The target is the DUF6922 domain-containing protein from bacteria, or possibly one domain of it. Its site combines nonpolar and aromatic residues on helices, including leucines, phenylalanines and tyrosines, with an aspartate and glycines in loops.

Target sequence: MQSNLPKNLNKYFWDTNISNLSLEKNSTYIIERLLELGDLNELEWLNKNYSKEQISKILQSSRRISPKTGNFFSIYYGIPKESLVCMKKHSI

Starting nanobody: QVQLQESGGGLVQPGGSLRLSCAASGSIHTFLLLGWYRQPPGKQREWVATITSIDVIRYADSVKGRFAISRDNAKNTVYLQMNDLKPEDTAVYYCNARRLRRESWGQGTQVTVSS

Predicted starting complex, target first:
Amino acid sequence: MQSNLPKNLNKYFWDTNISNLSLEKNSTYIIERLLELGDLNELEWLNKNYSKEQISKILQSSRRISPKTGNFFSIYYGIPKESLVCMKKHSI
Amino acid sequence: QVQLQESGGGLVQPGGSLRLSCAASGSIHTFLLLGWYRQPPGKQREWVATITSIDVIRYADSVKGRFAISRDNAKNTVYLQMNDLKPEDTAVYYCNARRLRRESWGQGTQVTVSS
């Protein structure tokens, strides 16, 4: 278990001091940011440091992930896209 | 960048089997989604099956239980095993590989199911 984020992720967390982030306490923030902004290496890091279940829970409940990102990762993690808050329609 | 080439299509009788292969010119482990699509004569291209880099697999309802997608990262190849083939499976089959922002398509292989 890593207590701090790798230094090369600093560019994704411009709004905070990366040394203050905890993988456990800040998991929602880290997962949301890296799913939305990361590339292949960041996704590999996420998959190594968080379970599919943890990431899927965030995908389903997050209001900060774009519909495009939600659609892609619902397929990738095998989650019904109807279960994602970011993809729900509220129109009449 | 990555070039995809399908093979294994052909003419087969109803109830028969074919195995399609999709060879990639580069490493397929860098693609998050690998899949098969098909275009029946006179119809729009439709999704058939997807396998992800973490081995999540999904199928279209019309092929579930009859088709099996798999991959071999060492050979940079994606497969589609097609069993119990039906005339409505007749189509050009396309391989697709997708990263977050990039997508590659093969040129297609014809599958014809006719008695």
């Amino acid at each position: 278990m890593q207590s701090n984020l790798p230094k090369n992720l600093n560019k994704y967390f411009w709004d905070t001091n990366i040394s203050n982030l905890s993988l456990e306490k800040n998991s929602t923030y880290i997962i949301e940011r890296l799913l939305e902004l990361g590339d292949l290496n960041e996704l590999e890091w996420l998959n190594k440091n968080y379970s599919k279940e943890q990431i899927s829970k965030i995908l389903q409940s997050s209001r900060r992930i774009s519909p495009k990102t939600g659609n892609f990762f619902s397929i990738y993690y095998g989650i019904p896209k109807e279960s994602l808050v970011c993809m729900k329609k509220h129109s009449i | 960048q990555v070039q995809l080439q399908e093979s294994g299509g052909g003419l087969v009788q109803p109830g028969g089997s074919l195995r399609l292969s999709c060879a990639a010119s580069g490493s397929i482990h860098t693609f998050l989604l690998l899949g098969w699509y098909r275009q029946p004569p006179g119809k729009q291209r439709e999704w058939v099956a997807t396998i992800t880099s973490i081995d999540v697999i999904r199928y279209a309802d019309s092929v579930k239980g009859r088709f099996a997608i798999s991959r071999d990262n060492a050979k940079n190849t994606v497969y589609l095993q097609m069993n119990d083939l039906k005339p409505e499976d007749t189509a050009v089959y396309y391989c697709n590989a997708r990263r977050l922002r990039r997508e590659s398509w093969g040129q297609g292989t014809q599958v014809t199911v006719s008695s």

Residues are numbered sequentially along each chain, and CDR1 to CDR3 are the nanobody's binding loops. Every structure and binding outcome here is computed, not measured. Each mutant is built from and compared with the baseline, the best design so far.

## Mutant 1

Problem: The binder's T50 (CDR2) grazes target I75. In CDR3, R99 grazes target F72, and L100 packs against target D39, F72 and F73. What do T50P, R99I and L100F do?

Solution: Computed binding goes down sharply, and no reliable pose emerges. Proline may distort the backbone, or phenylalanine may crowd the interface, but the mutations cannot be judged separately.

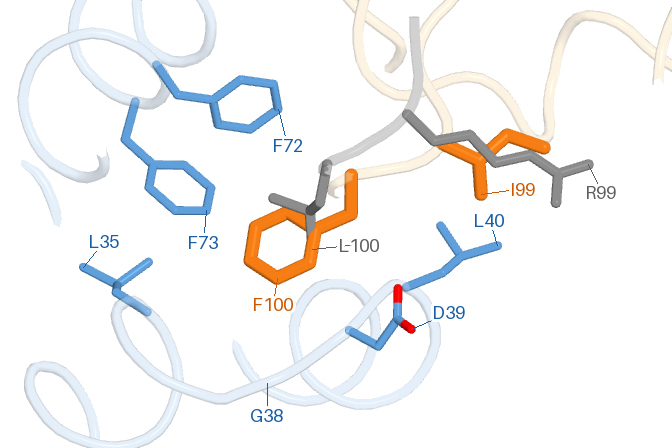
L100F and R99I near target D39, F72 and F73, with old side chains gray, new ones orange and target residues blue. Dashes in these pictures mark polar contacts in a single prediction; the description keeps to bonds found in a majority of the models.

## Mutant 2

Problem: Binder I54 (CDR2) lies against target Y76 and Y77, and L100 against target D39, F72 and F73. How does I54D with L100F fare?

Solution: Computed binding goes down, leaving the pose uncertain. A charge may suit the tyrosine rings poorly, though L100F could also be responsible.

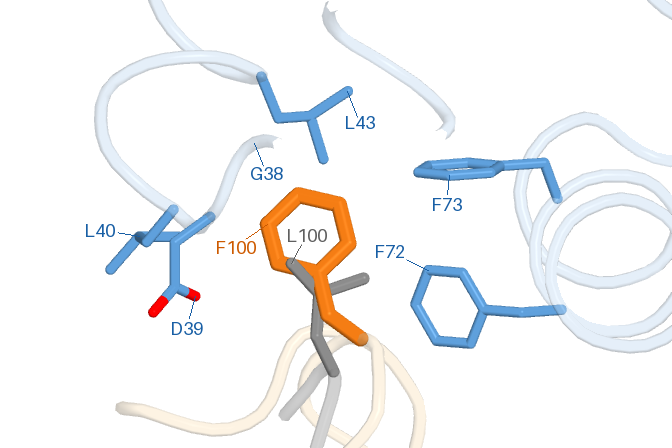
L100F beside target D39, F72 and F73.

## Mutant 3

Problem: Binder L32 (CDR1) contacts target L40, L43, F72 and Y76. What if L32Q joins I54V, by the target's tyrosines, and L100V, by its phenylalanines?

Solution: The mutant's computed binding goes down, with no dependable placement. Each mutation removes nonpolar surface, so their combined effect may be looser packing.

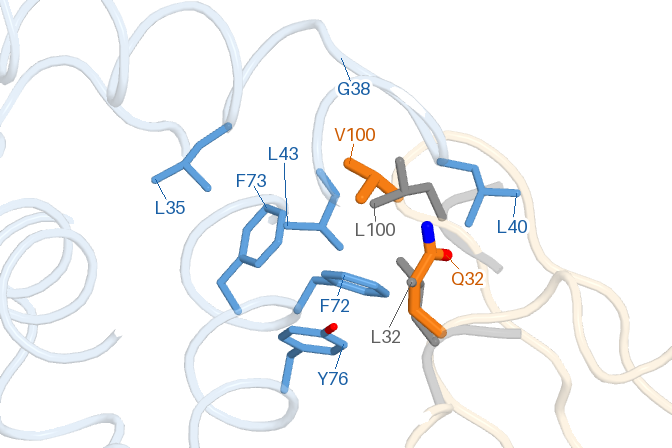
L32Q and L100V among target L40, L43, F72, F73 and Y76.

## Mutant 4

Problem: Binder T30 (CDR1) rests on target L40, and S53 (CDR2) hydrogen-bonds to target Y76. What follows from T30D and S53Q?

Solution: Computed binding holds about level, so the baseline stays. D30 still rests on target L40, while Q53 keeps the hydrogen bond and also packs against target Y76. Both roles seem to be preserved.

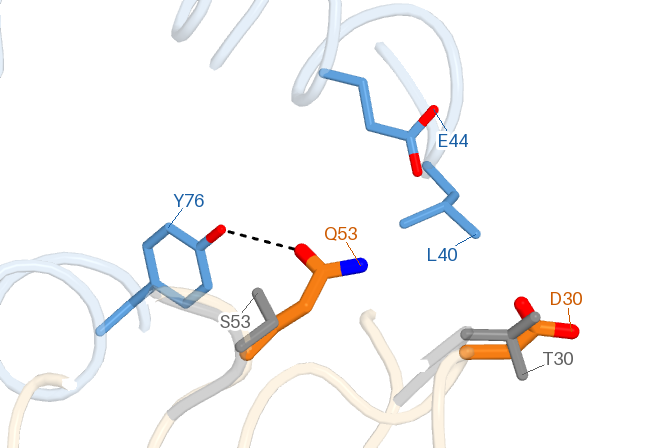
S53Q and T30D with target L40, E44 and Y76.

## Mutant 5

Problem: Binder T50 brushes target I75, and I54 packs against target Y76 and Y77. T50S and I54V each remove one carbon. Does that matter?

Solution: Down goes computed binding, and the model finds no convincing pose. Valine may cover the tyrosines less well, but T50S could contribute too.

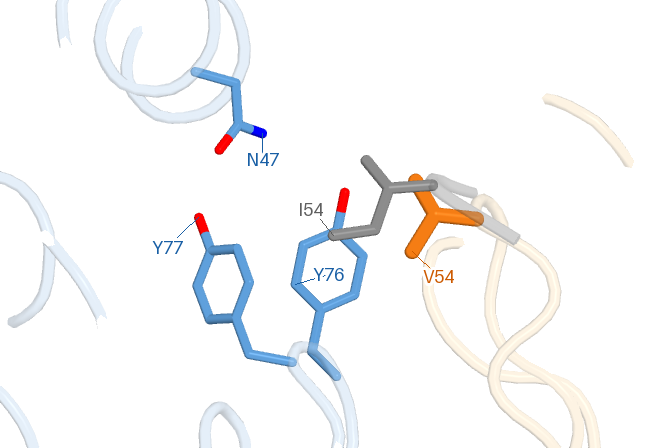
I54V near target N47, Y76 and Y77.

## Mutant 6

Problem: Binder R99 makes only slight contact with target F72. What does R99T do?

Solution: Computed binding goes up, and this mutant becomes the baseline. T99 grazes target D39 and F72. Binder R101 gains a hydrogen bond to the backbone of target L37, while L100 stops packing against target D39. The benefit may come from CDR3 settling differently.

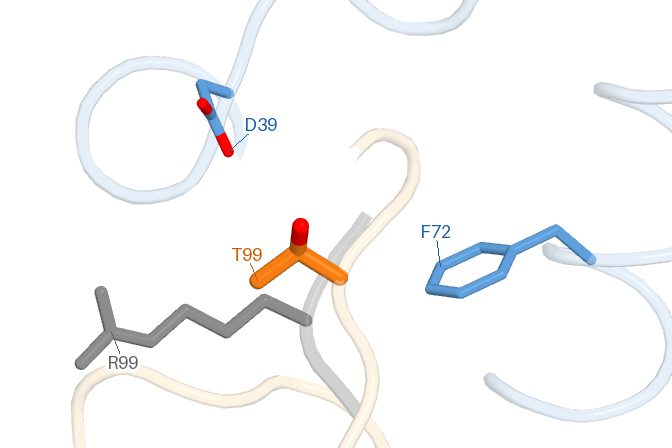
R99T beside target D39 and F72.

## Mutant 7

Problem: In the binder's CDR2, T52 packs against target Y76, I54 contacts target Y76 and Y77, and R58 skims target S74, I75 and I79. What comes of T52I, I54G and R58G?

Solution: Computed binding goes down steeply, and no trustworthy pose remains. The glycines remove side chains and may loosen the loop, although no single mutation can be blamed.

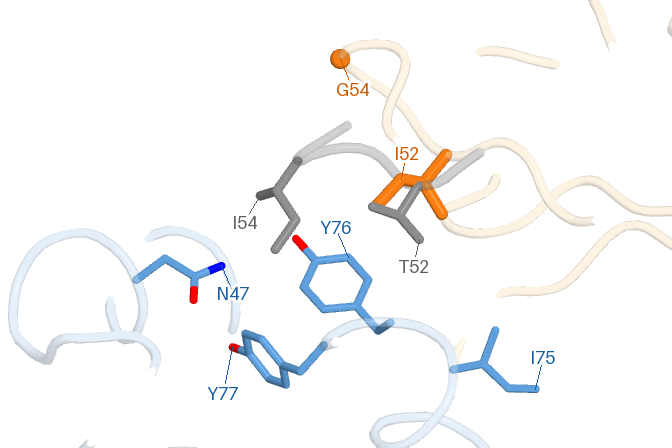
T52I and I54G near target I75, Y76 and Y77.

## Mutant 8

Problem: Binder L33 (CDR1) sits against target F72, I75 and Y76. How does L33Y compare?

Solution: Computed binding goes down. Yet Y33 keeps those contacts and adds hydrogen bonds to the backbone of target F72 and Y76, so the contacts do not explain the loss. Fitting a larger ring or burying its hydroxyl may carry a cost.

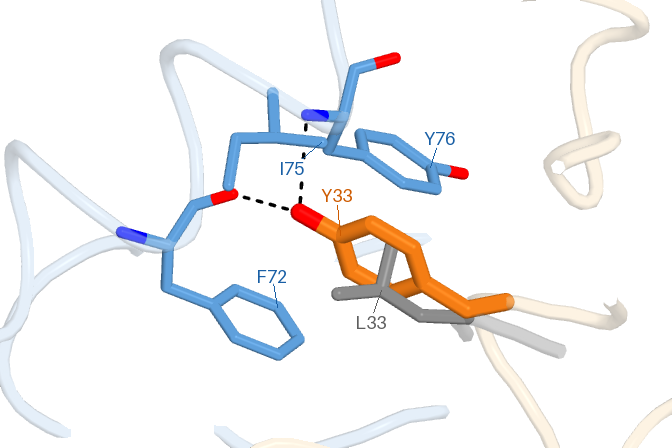
L33Y against target F72, I75 and Y76.

## Mutant 9

Problem: Binder T30 packs against target L40, and L33 against target F72, I75 and Y76. What is the effect of T30R with L33I?

Solution: With this pair, computed binding goes up, and both mutations enter the baseline. R30 only brushes target L40, I33 keeps the leucine's partners, and binder L100 regains target D39. Isoleucine may fit more neatly, or arginine may favor the nearby acidic residues; their shares are unknown.

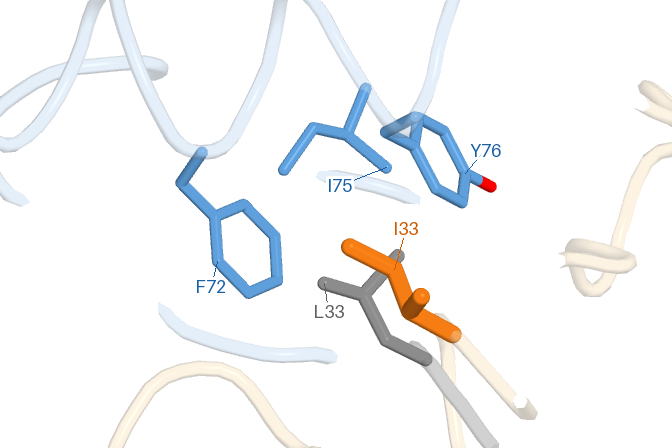
L33I against target F72, I75 and Y76.

## Mutant 10

Problem: Binder D55 (CDR2) has no lasting target contact, while R98 (CDR3) leans on target F72. What do D55G and R98A change?

Solution: Computed binding barely moves, and the baseline stands. G55 makes no steady contact, A98 just reaches target F72, and binder L100 loses its packing on target D39 and F73. Neither original side chain appears essential.

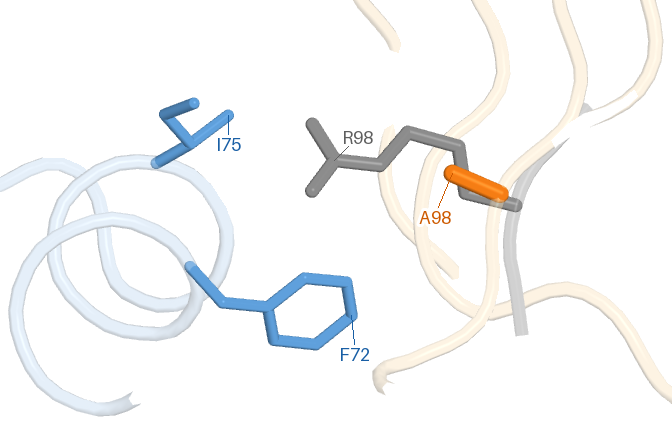
R98A near target F72 and I75.

## Mutant 11

Problem: Binder S53 forms a hydrogen bond with target Y76. What happens with S53I?

Solution: This mutation sends computed binding down. I53 packs against the tyrosine but cannot hydrogen-bond through its side chain. Since glutamine keeps the bond and is tolerated in mutant 4, polarity probably matters more here than size.

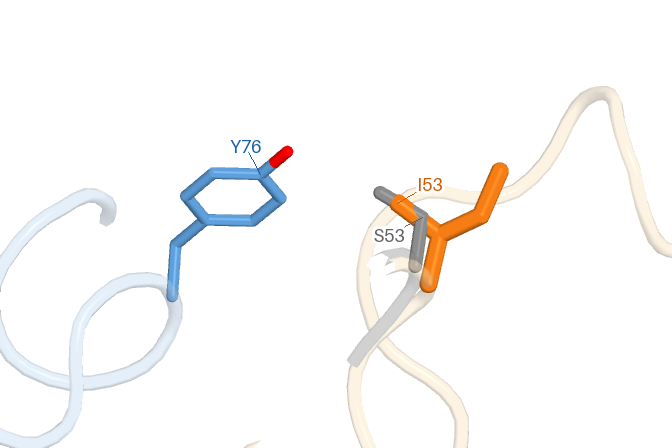
S53I beside target Y76.

## Mutant 12

Problem: Binder R98 packs against target F72. How does R98Q fare?

Solution: There is little change in computed binding, and the mutation is not kept. Q98 meets target F72 only lightly. Together with the alanine in mutant 10, this suggests that the arginine's packing adds little.

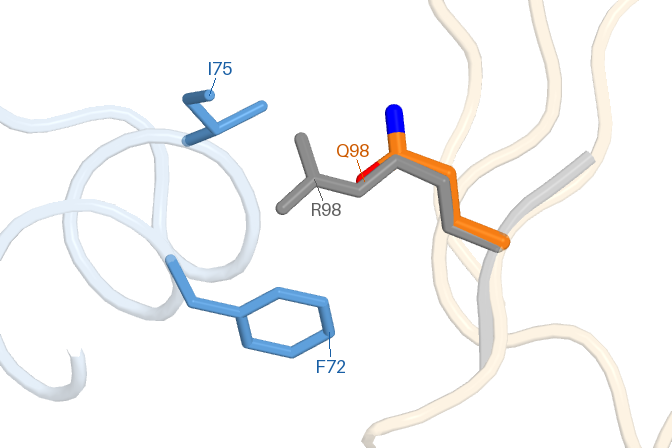
R98Q near target F72 and I75.

## Mutant 13

Problem: In the current baseline, binder R58 hydrogen-bonds to the backbone of target G78. What does R58L do?

Solution: Computed binding stays roughly where it is, so arginine remains. L58 loses the bond and grazes target I75. Water may readily replace a hydrogen bond at this edge of the site.

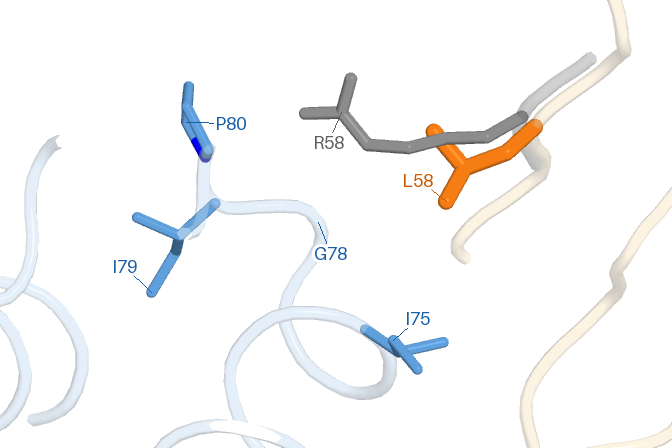
R58L near target I75, G78, I79 and P80.

## Mutant 14

Problem: Binder I54 packs against target Y76 and Y77. What follows from I54T?

Solution: Computed binding goes down. T54 only skims target Y76, binder S53 loses its hydrogen bond to that residue, and binder V56 leaves target Y77. Isoleucine's nonpolar bulk probably holds CDR2 against the rings, consistent with the losses in mutants carrying aspartate, valine or glycine here.

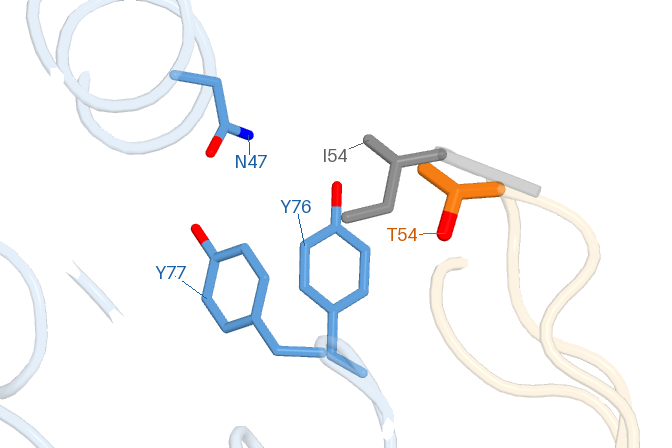
I54T near target N47, Y76 and Y77.

## Mutant 15

Problem: Binder L32 now contacts target L43, F72 and Y76. How does L32M compare?

Solution: Computed binding is essentially unchanged, and leucine stays. M32 keeps those partners and adds target D39 and L40, while binder L100 loses target D39 and F73. The flexible, nonpolar methionine seems to fit, with gains and losses perhaps cancelling.

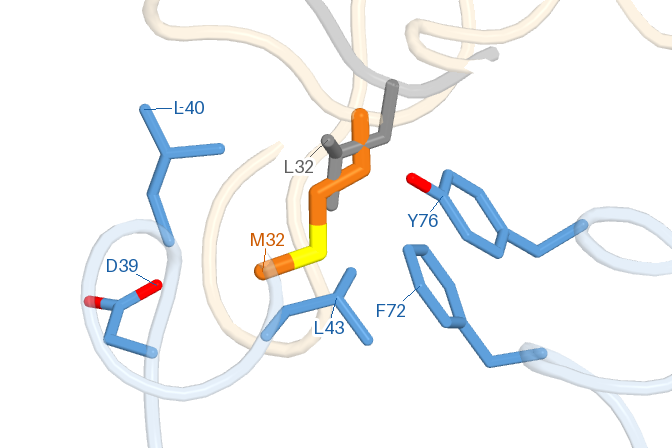
L32M among target D39, L40, L43, F72 and Y76.

## Mutant 16

Problem: Binder H29 and F31 (CDR1) and R102 (CDR3) have no steady contact with the target. What comes of H29S, F31I and R102G?

Solution: Computed binding goes up, and all three join the baseline. S29 brushes target L40, while I31 and G102 still make no steady contact. Binder R30 gains a salt bridge with target D39, and L100 now packs against target L40. The mutations may act together to reposition the loops, though none is tested alone.

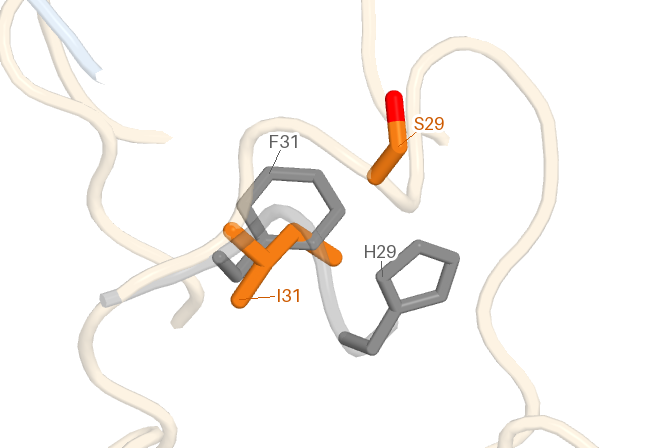
H29S and F31I, with the old binder laid onto the new pose and no target residue close enough to draw.

## Mutant 17

Problem: Binder L32 nestles among target L40, L43, F72 and Y76. What does L32W do?

Solution: Computed binding goes down by a large margin. W32 retains only a glancing contact with target Y76. Binder R30 leaves target D39 and L40, instead hydrogen-bonding to target N41 and forming a salt bridge with target E44. The rigid tryptophan is probably too large for a space that accepts leucine or methionine, and so displaces CDR1.

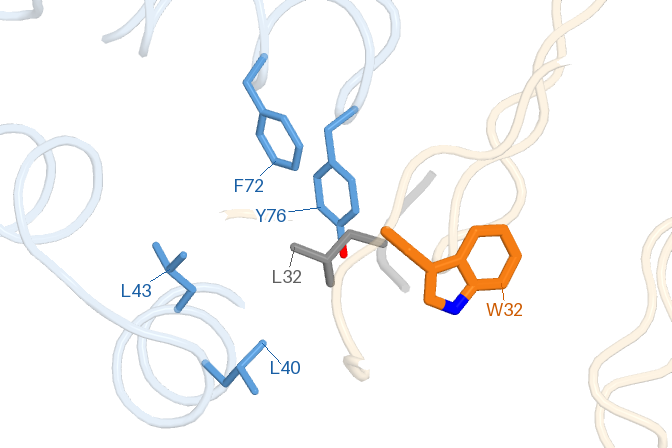
L32W near target L40, L43, F72 and Y76.

## Mutant 18

Problem: Binder R101 (CDR3) forms a salt bridge with target D39. What is the effect of R101V?

Solution: Computed binding remains about the same, and the baseline is retained. V101 has no steady target contact. The lost bridge may matter little because binder R30 also pairs with target D39.

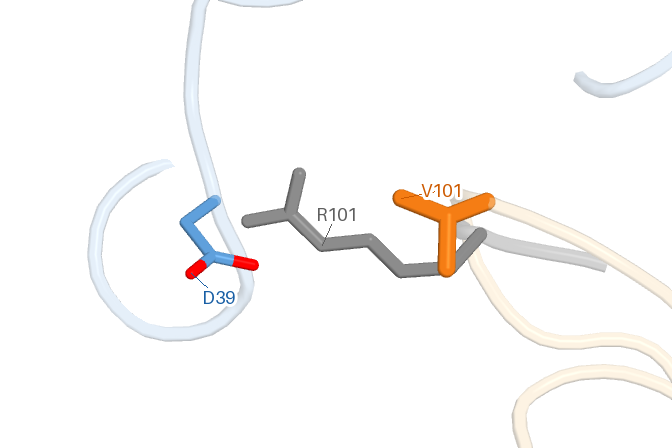
R101V near target D39.

## The best design

Mutant 16 is the best overall, carrying H29S, T30R, F31I, L33I, R99T and R102G. Its computed binding is far above that of the starting nanobody, and its interface is predicted with confidence.

Final sequence: QVQLQESGGGLVQPGGSLRLSCAASGSISRILILGWYRQPPGKQREWVATITSIDVIRYADSVKGRFAISRDNAKNTVYLQMNDLKPEDTAVYYCNARTLRGESWGQGTQVTVSS

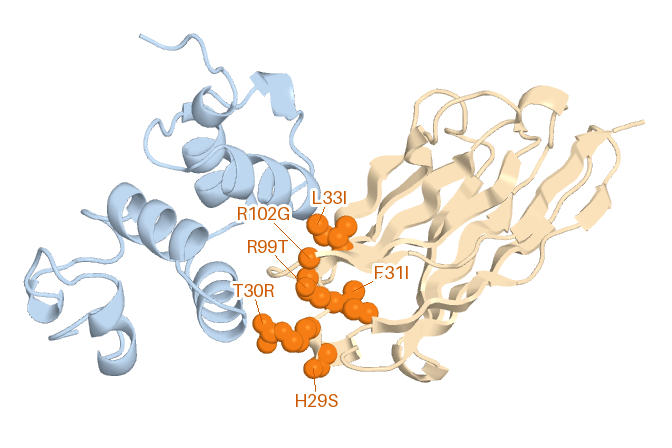
The whole final complex, with the target pale blue, the binder pale orange and side chains that differ from the start as orange spheres.

## What this target wants

The predictions favor medium-sized nonpolar side chains on the target's leucines and aromatic rings. Binder position 32 suits leucine or methionine against target L40, L43, F72 and Y76. Position 33 suits isoleucine or leucine against target F72, I75 and Y76, and position 54 favors isoleucine against target Y76 and Y77, flanked by binder T52 and V56. Binder L100 covers target D39, L40, F72 and F73, although its replacements are tested only in combinations.

Among polar contacts, the predictions favor a hydrogen-bonding side chain at binder position 53, facing target Y76. Binder R30 pairs with target D39 in the best design, but its separate value is unknown. Threonine is preferred to arginine at binder position 99, while the arginines at 58, 98 and 101 each appear replaceable.

The choices to avoid in the binder, by these predictions, are bulky aromatic rings at 32 and 33, a purely nonpolar side chain at 53, and smaller or more polar residues at 54.